# Fitting a nanobody to rice glutathione S-transferase GSTU1

How do you cover aromatic side chains when charged ones sit right beside them? Rings benefit from burial, while charges resist losing their water. That was the problem posed by our target, the C-terminal domain of the probable glutathione S-transferase GSTU1 from indica rice.

Target sequence: AAYARATARFWADYVDRKLYDCGSRLWRLKGEPQAAAGREMAEILRTLEAELGDREFFGGGGGGRLGFVDVALVPFTAWFYSYERCGGFSVEEVAPRLAAWARRCGRIDSVAKHLPSPEKVYDF

Starting nanobody: QLQLVESGGGLVQAGGSMRLSCAASGSIINLAMGWHRQAPGKQRELVAAILRDFTLYDDSVKGRFTISRDNTKNTVYLQMNSLKVEDTAVYYCARLPAPPDEWAYWGQGTQVTVSS

This is the structural model for those sequences.
């Protein structure tokens, strides 16, 4: 219980701080600073993919259930298209298992209902 | 299976400093590693964690504790400054993978006692 709580706290905070801050820089910066943020985002996504491993979801052990980390990360999936366009990389190429995870989450009715279309998110 | 051995604890007066070490049996370069502590009668809590250049600290230790690592020695450190009596606890090193805690391995822990 204590270990599971600490692990979930760490990875959720990694998303809320590391991914969030990097994503903000991708939006707001241009030129080399934006390109650097793009490379950093790719590394962050690879790191999250390595943590996901071969599981269906971050929180579900063998059972395939959403957990705290999944809930923290799912809102960012709407931004993946924008990250690719701004950062010059492909999520499918750098983190294919994470891309598959995002598609699985998007098929869950309660999640799909609350996600904006990727194209609307990209407007800039 | 990664083996972890904590060391460096002991008795220290309030206001003092101490450095804890966590020696790993294998590479930690791509692993999220954490220091946890458990005071008497309390639940074990995460104190600090590190993954590459990303660090996380519990609010109660920010500005006083610094987590770091030496990848060539496969060792994680916790530098504790401005110690307070409430920092008294057994400190544990552990990996922070996403899987449930039954697959995690704690070290044996190292006691830190801060006297007033």
């Amino acid at each position: 219980a204590a270990y599971a709580r600490a692990t979930a706290r760490f990875w959720a905070d990694y998303v809320d701080r590391k991914l969030y801050d990097c994503g903000s820089r991708l939006w707001r910066l241009k030129g080399e600073p934006q390109a650097a943020a793009g490379r950093e985002m790719a590394e962050i996504l690879r790191t999250l993919e390595a943590e996901l491993g071969d599981r269906e979801f971050f929180g579900g052990g063998g059972g395939g259930r959403l957990g705290f980390v999944d809930v923290a990360l799912v809102p960012f999936t709407a931004w993946f298209y924008s990250y690719e366009r701004c950062g010059g990389f492909s999520v499918e190429e750098v983190a294919p298992r994470l891309a598959a995870w995002a598609r699985r989450c998007g098929r869950i009715d309660s999640v799909a209902k609350h996600l904006p279309s990727p194209e609307k998110v990209y407007d800039f | 299976q990664l083996q972890l051995v904590e060391s460096g604890g002991g008795l220290v007066q309030a206001g003092g400093s101490m450095r804890l070490s966590c020696a790993a049996s294998g590479s930690i370069i791509n692993l999220a590693m954490g220091w946890h502590r458990q005071a008497p009668g309390k639940q074990r809590e995460l104190v600090a964690a590190i993954l590459r250049d990303f660090t996380l600290y519990d609010d109660s230790v920010k500005g006083r504790f610094t987590i770091s690592r030496d990848n060539t020695k496969n060792t994680v450190y916790l530098q504790m400054n401005s110690l307070k009596v409430e920092d008294t606890a057994v400190y544990y090193c552990a990996r922070l993978p996403a899987p449930p805690d039954e697959w995690a391995y704690w070290g044996q822990g190292t006691q830190v006692t801060v006297s007033s």

Numbering runs sequentially along each chain, without an antibody scheme. Every structure and binding effect here was computed, and none was tested experimentally.

## W103E

Once W103E was made in CDR3, the nanobody was predicted to bind far more tightly, and this variant became the current lead. The starting design could not be placed reliably on the target, whereas this one could, although Glu103 only grazed the target's Tyr3. That faint contact did not explain so large a gain.

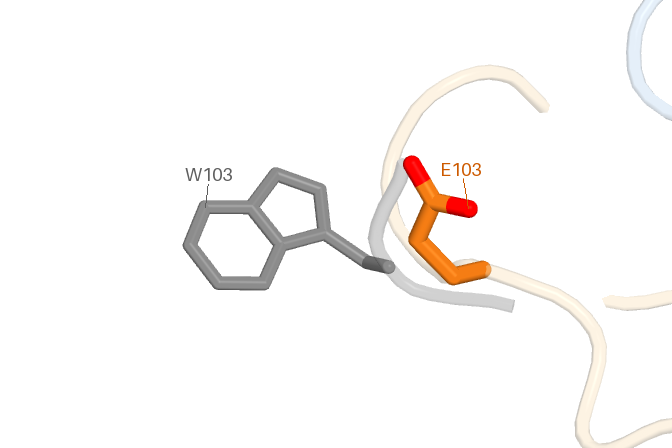
W103E, with the old side chain gray and the new one orange; target residues, blue in other close-ups, are too distant to appear. Each close-up shows one of several predicted models, with close polar atoms joined by dashes; the text counts only contacts that most of the models share.

## D53L and E102A

Swapping in D53L and E102A left a far weaker predicted binder, so the current lead stayed. Asp53 in CDR2 had formed a salt bridge with the target's Lys18, while Glu102 in CDR3 had only brushed its Tyr3. The variant had no dependable binding position. Losing the bridge seemed the likelier cause, though the mutations came together.

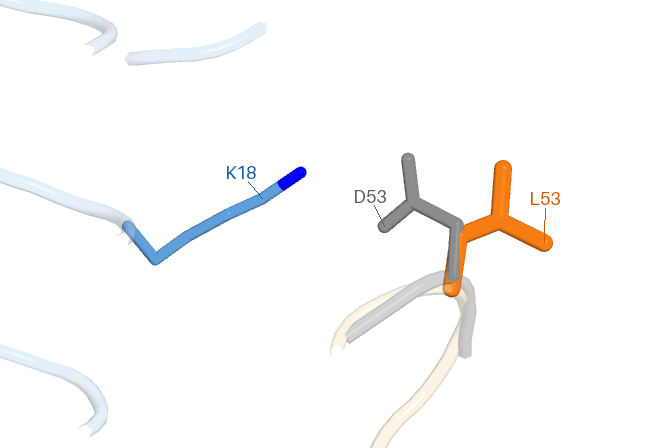
D53L beside the target's Lys18, with the variant laid onto the earlier pose.

## L56D and P100H

The mutant carrying L56D and P100H was classed, in prediction, as strongly affinity-reducing and was dropped. The binder's Leu56 had rested on the target's Phe10 and Asp13, and its Pro100 on target Gly61. Afterward, no trustworthy complex emerged. An aspartate beside Asp13 might have been repelled, but the histidine could also have contributed.

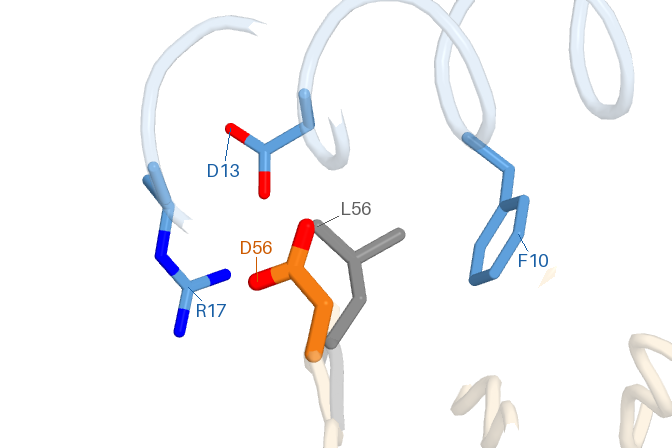
L56D, superimposed on the earlier pose, near the target's Phe10, Asp13 and Arg17.

## F54D and A98L

Where F54D and A98L were made, computed affinity fell steeply, and neither was kept. Phe54 in CDR2 had lain against the target's Phe10, Asp13, Tyr14, Arg17 and Lys18, while Ala98 in CDR3 had touched target Glu51 and made a backbone hydrogen bond to it. The variant's placement became uncertain, plausibly because a small charged group could not replace a broad ring.

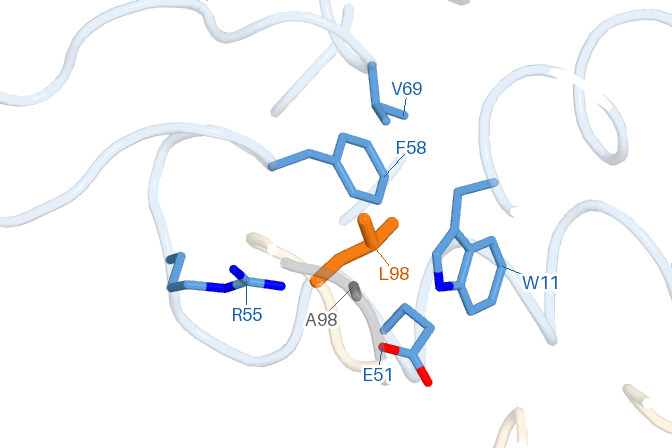
A98L among the target's Trp11, Glu51, Arg55, Phe58 and Val69.

## R52N and P97T

When R52N and P97T were modeled, the complex was stabilized, and this variant became the current lead. Notice that the binder gave up a salt bridge, from Arg52 to the target's Glu43, while Asn52 only skimmed target Thr47. Thr97, like the proline before it, lightly touched the target's Tyr3, Thr7, Trp11 and Glu51.

Elsewhere, the binder's Asn30 and Leu51 reached Thr47, and its Ala98 settled against Trp11, though other contacts disappeared. The loops may have found a better seat, but neither mutation could be credited alone.

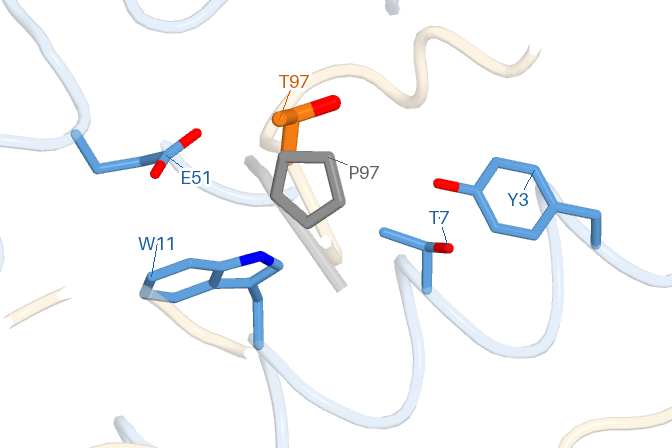
P97T near the target's Tyr3, Thr7, Trp11 and Glu51.

## A49W and P99W

If the binder carried A49W and P99W, it was expected to bind much less strongly, so both were set aside. At binder position 49, tryptophan met the target's Phe10, as alanine had. At position 99, contact shifted from the target's Gly59 and Gly60 to its Arg55. The binder's Leu96 and Ala98 each lost a backbone hydrogen bond, suggesting that added bulk had displaced CDR3.

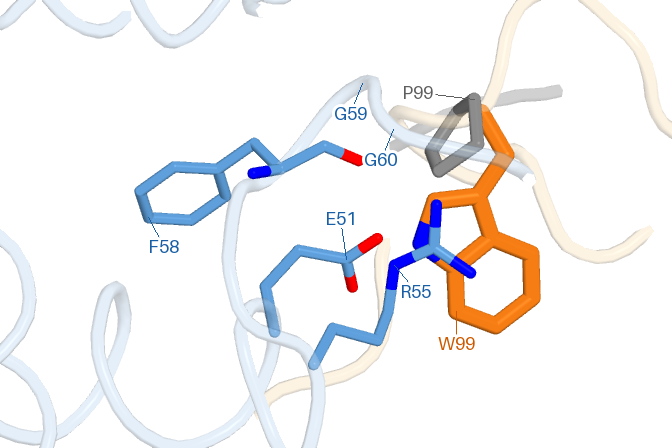
P99W with the target's Glu51, Arg55, Phe58, Gly59 and Gly60.

## F54G and L96T

Once F54G and L96T were introduced, predicted binding was far looser, and the current lead stood. Glycine removed the binder's ring from the patch around target Tyr14. The binder's Leu96 had leaned on the target's Thr7 and Phe10, with a backbone hydrogen bond to Trp11. No reliable arrangement remained, perhaps because both mutations took away nonpolar surface.

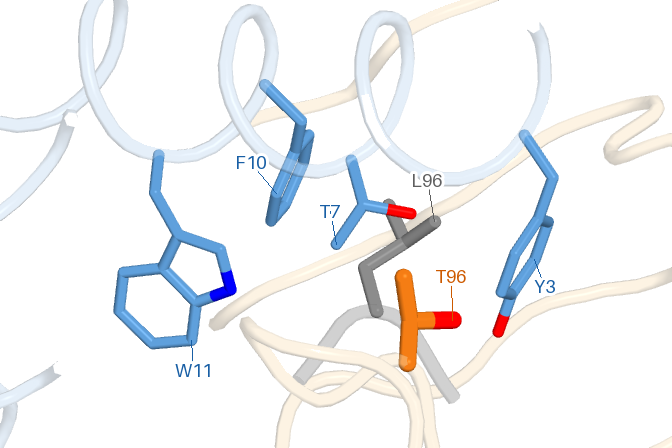
L96T with the target's Tyr3, Thr7, Phe10 and Trp11.

## L51I and F54I

Swapping in L51I and F54I produced a much weaker binder in the model, and the pair was discarded. Leu51 in CDR2 had nestled among the target's Phe10, Trp11, Tyr14 and Thr47, adjoining the patch under the binder's Phe54. Both replacements were hydrophobic, yet the variant found no convincing position. Shape probably mattered as well, since isoleucine branches close to the backbone and has no flat face.

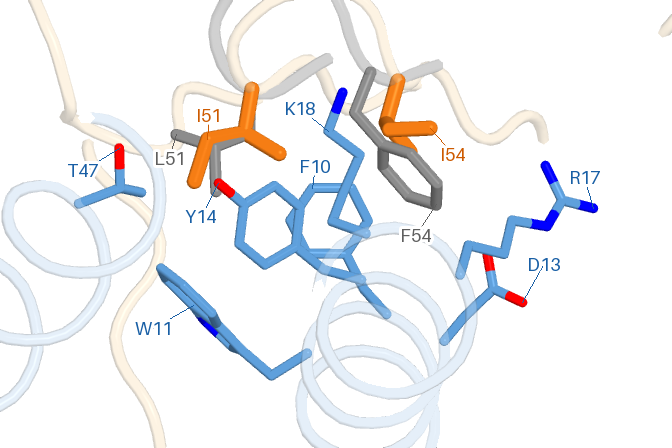
L51I and F54I against target residues including Phe10, Trp11, Tyr14 and Lys18.

## P99S and P100S

The P99S and P100S mutant was predicted to be affinity-enhancing and became the current lead. In CDR3, Pro99 had rested on the target's Gly59 and Gly60, and Pro100 on its Tyr3, Ala4 and Thr7. Now Ser99 and Ser100 made backbone-to-backbone hydrogen bonds with target Phe58 and Gly59, respectively.

Why might that help? Proline restricts the backbone and lacks an amide hydrogen, so replacing it may have let the two loops pair. The binder's Tyr57 and Asp58 also engaged the target's Arg9.

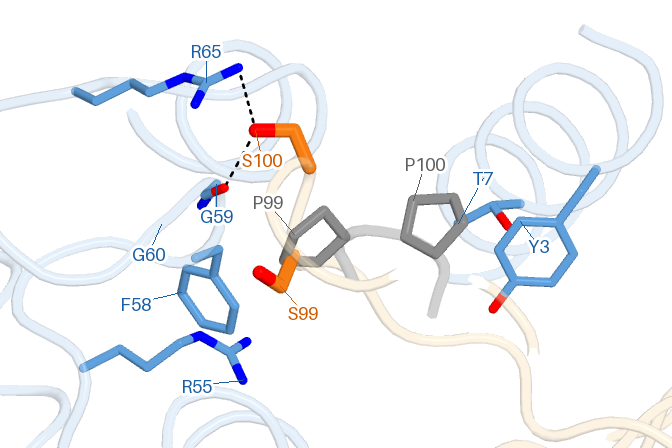
P99S and P100S with target residues including Tyr3, Phe58, Gly59 and Gly60.

## A98L

Where A98L was made alone, predicted affinity was roughly preserved, and the current lead kept alanine. Leucine retained contact with the target's Trp11, Glu51, Phe58 and Val69 and added Thr7, Ala8 and Arg55. Contacts with target Ala50 and hydrogen bonds to Thr47 and Arg9 were lost elsewhere, possibly offsetting the gain. This tolerance pointed toward F54D as the trouble in the earlier pair.

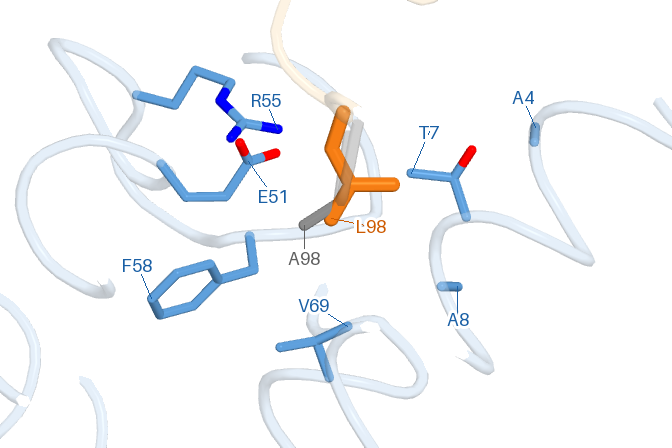
A98L with target residues including Thr7, Ala8, Phe58 and Val69.

## F54I

When F54I was modeled by itself, the complex was greatly destabilized, so phenylalanine stayed. Isoleucine still touched the target's Tyr14, Arg17 and Lys18, but no longer its Phe10 or Asp13. Here we had the position in isolation, and the ring's reach across the whole patch appeared to be what counted.

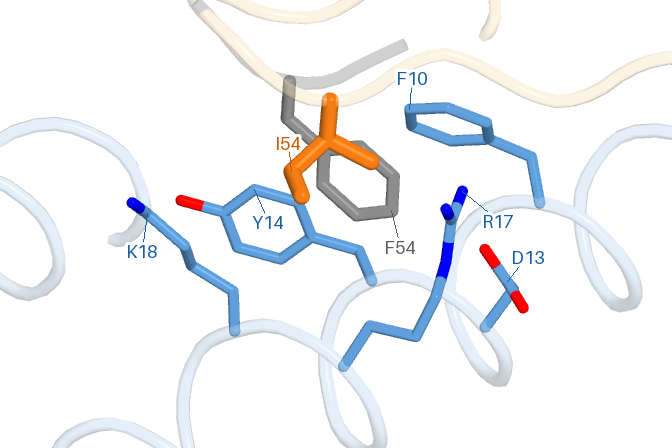
F54I facing the target's Phe10, Asp13, Tyr14, Arg17 and Lys18.

## S99T and S100D

If given S99T and S100D, the nanobody was expected to bind about as strongly, and the serines remained. Thr99 lay against the target's Arg55, while Asp100 took over the backbone pairing with target Phe58 and hydrogen-bonded to the backbone of Gly60 and Gly61. The binder's Asp101 lost its salt bridge to target Arg65. It looked like an even exchange.

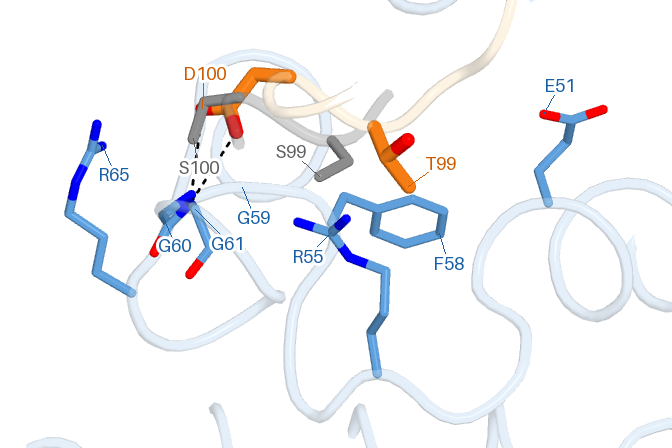
S99T and S100D by target residues including Arg55, Phe58, Gly60 and Arg65.

## L56S and S99G

Once L56S and S99G were in place, modeled binding was much as before, and neither was carried forward. Ser56 only grazed the target's Phe10 and Asp13, where leucine had packed, and salt bridges to target Arg9 and Arg65 disappeared. Gly99 kept the backbone bond to target Phe58, suggesting that this binder position needed no side chain.

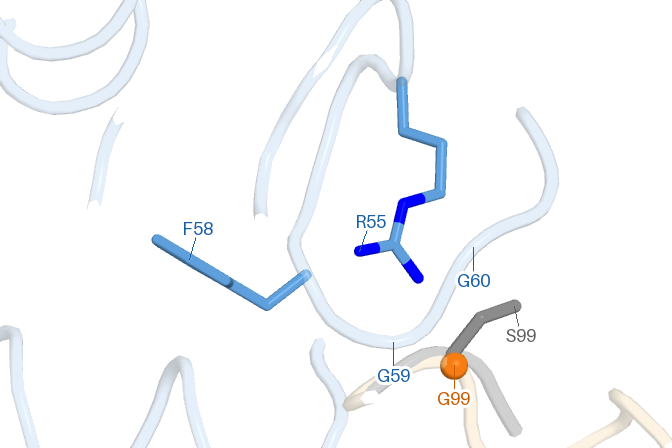
S99G beside the target's Arg55, Phe58, Gly59 and Gly60.

## L96V and S100Q

Swapping in L96V and S100Q gave a weaker predicted binder, leaving the current lead unchanged. Valine kept the contacts with the target's Phe10 and Trp11 but traded Ala6 for Thr7. Glutamine preserved the backbone bond to target Gly59 and added a hydrogen bond to the backbone of Phe68. The shorter valine, or lost links to target Arg9, may have been responsible.

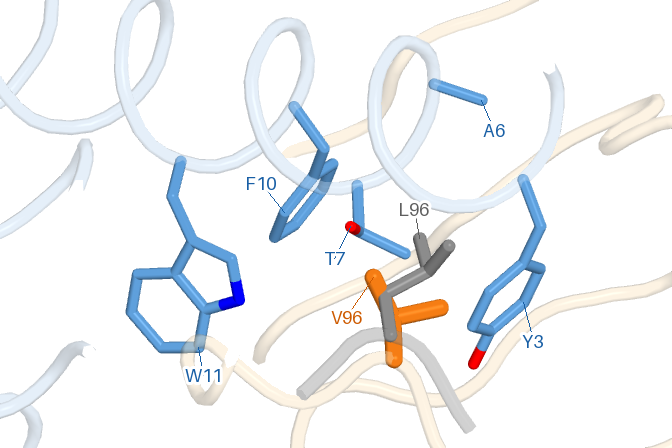
L96V among the target's Tyr3, Ala6, Thr7, Phe10 and Trp11.

## D53Y and L96N

The mutant with D53Y and L96N was computed to be sharply affinity-reducing and went no further. Tyr53 lost the salt bridge to the target's Lys18 and found no lasting partner. Asn96 kept the backbone hydrogen bond to target Trp11 but no longer pressed on Ala6 and Phe10. Either loss could have been costly.

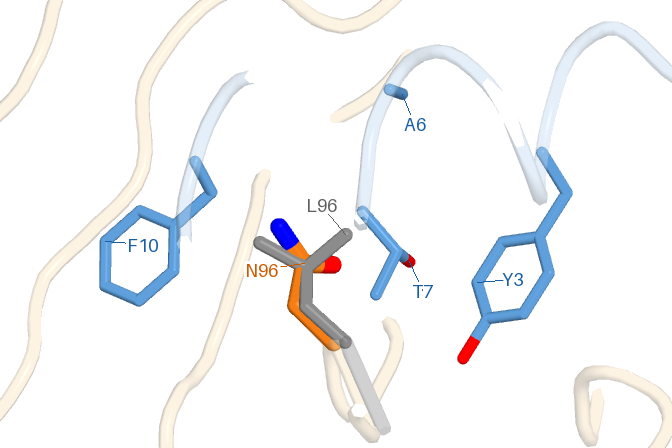
L96N near the target's Tyr3, Ala6, Thr7 and Phe10.

## A32F

Where A32F was made in CDR1, predicted affinity dropped a long way, so alanine was retained. Both side chains touched the target's Phe10 and Trp11. With phenylalanine, however, the binder's Arg95 lost its bonds to target Tyr3 and Glu51, and its Leu96 came off Phe10. The ring probably crowded CDR3.

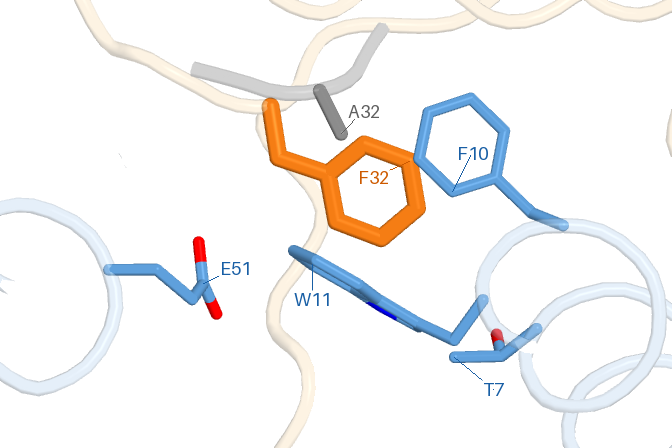
A32F with the target's Thr7, Phe10, Trp11 and Glu51.

## E102V

When E102V was modeled, the complex was essentially unaffected, and the current lead kept glutamate. Either side chain merely brushed the target's Tyr3, and the bridge from binder Asp101 to target Arg65 was lost without evident cost. This made D53L the likelier culprit in its earlier pairing with E102A.

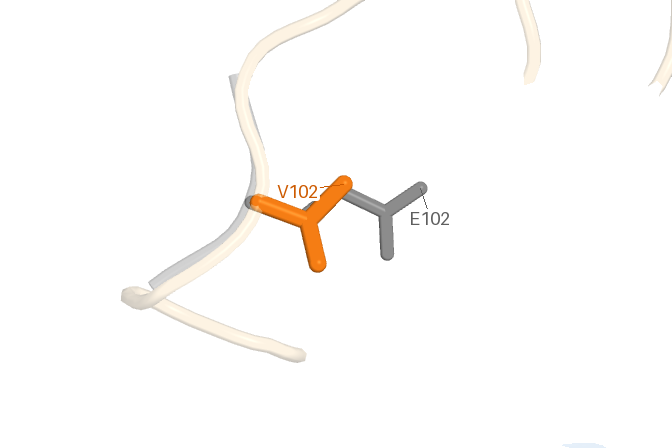
E102V, with no target residue near enough to be drawn.

## The design with R52N, P97T, P99S, P100S and W103E

The best design overall carried these five mutations. It had a confidently modeled interface and was predicted to bind far better than the start.

Final sequence: QLQLVESGGGLVQAGGSMRLSCAASGSIINLAMGWHRQAPGKQRELVAAILNDFTLYDDSVKGRFTISRDNTKNTVYLQMNSLKVEDTAVYYCARLTASSDEEAYWGQGTQVTVSS

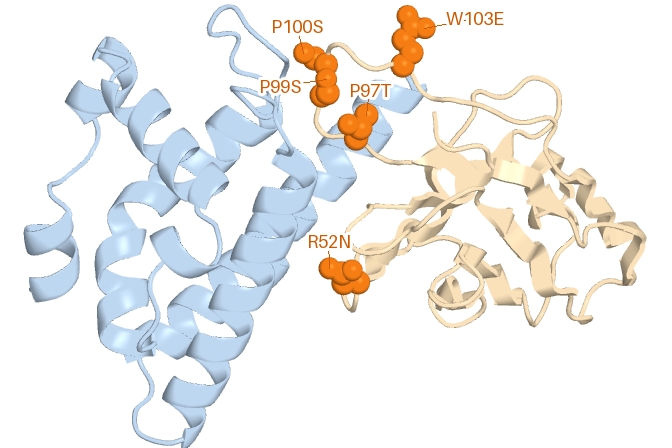
The whole final complex, with the target pale blue, the binder pale orange and side chains that differ from the start as orange spheres.

## What this target wants from a binder

First, the predictions favored closely fitted nonpolar cover for the target's Phe10, Trp11 and Tyr14. On the binder, that meant an aromatic ring at 54 and a small residue at 32, both supported by single mutations. Paired mutations also suggested keeping leucine at 51 and 96 and alanine at 49.

Second, they favored polar partners around that patch, notably binder Asp53 for target Lys18 and binder Arg95 for target Glu51, although neither was tested in isolation. Asn52 and Thr97 were preferred as a pair, and glutamate far outdid tryptophan at 103 for reasons the contacts left open.

Third, they favored a CDR3 backbone free to pair with the target's loop at Phe58 and Gly59, with small, non-proline residues at binder positions 99 and 100.

The things to avoid, by these predictions, were bulk at 32, loss of the ring at 54 and, less certainly, shorter side chains at 96, loss of the acid at 53, aspartate at 56 and tryptophan at 49 or 99.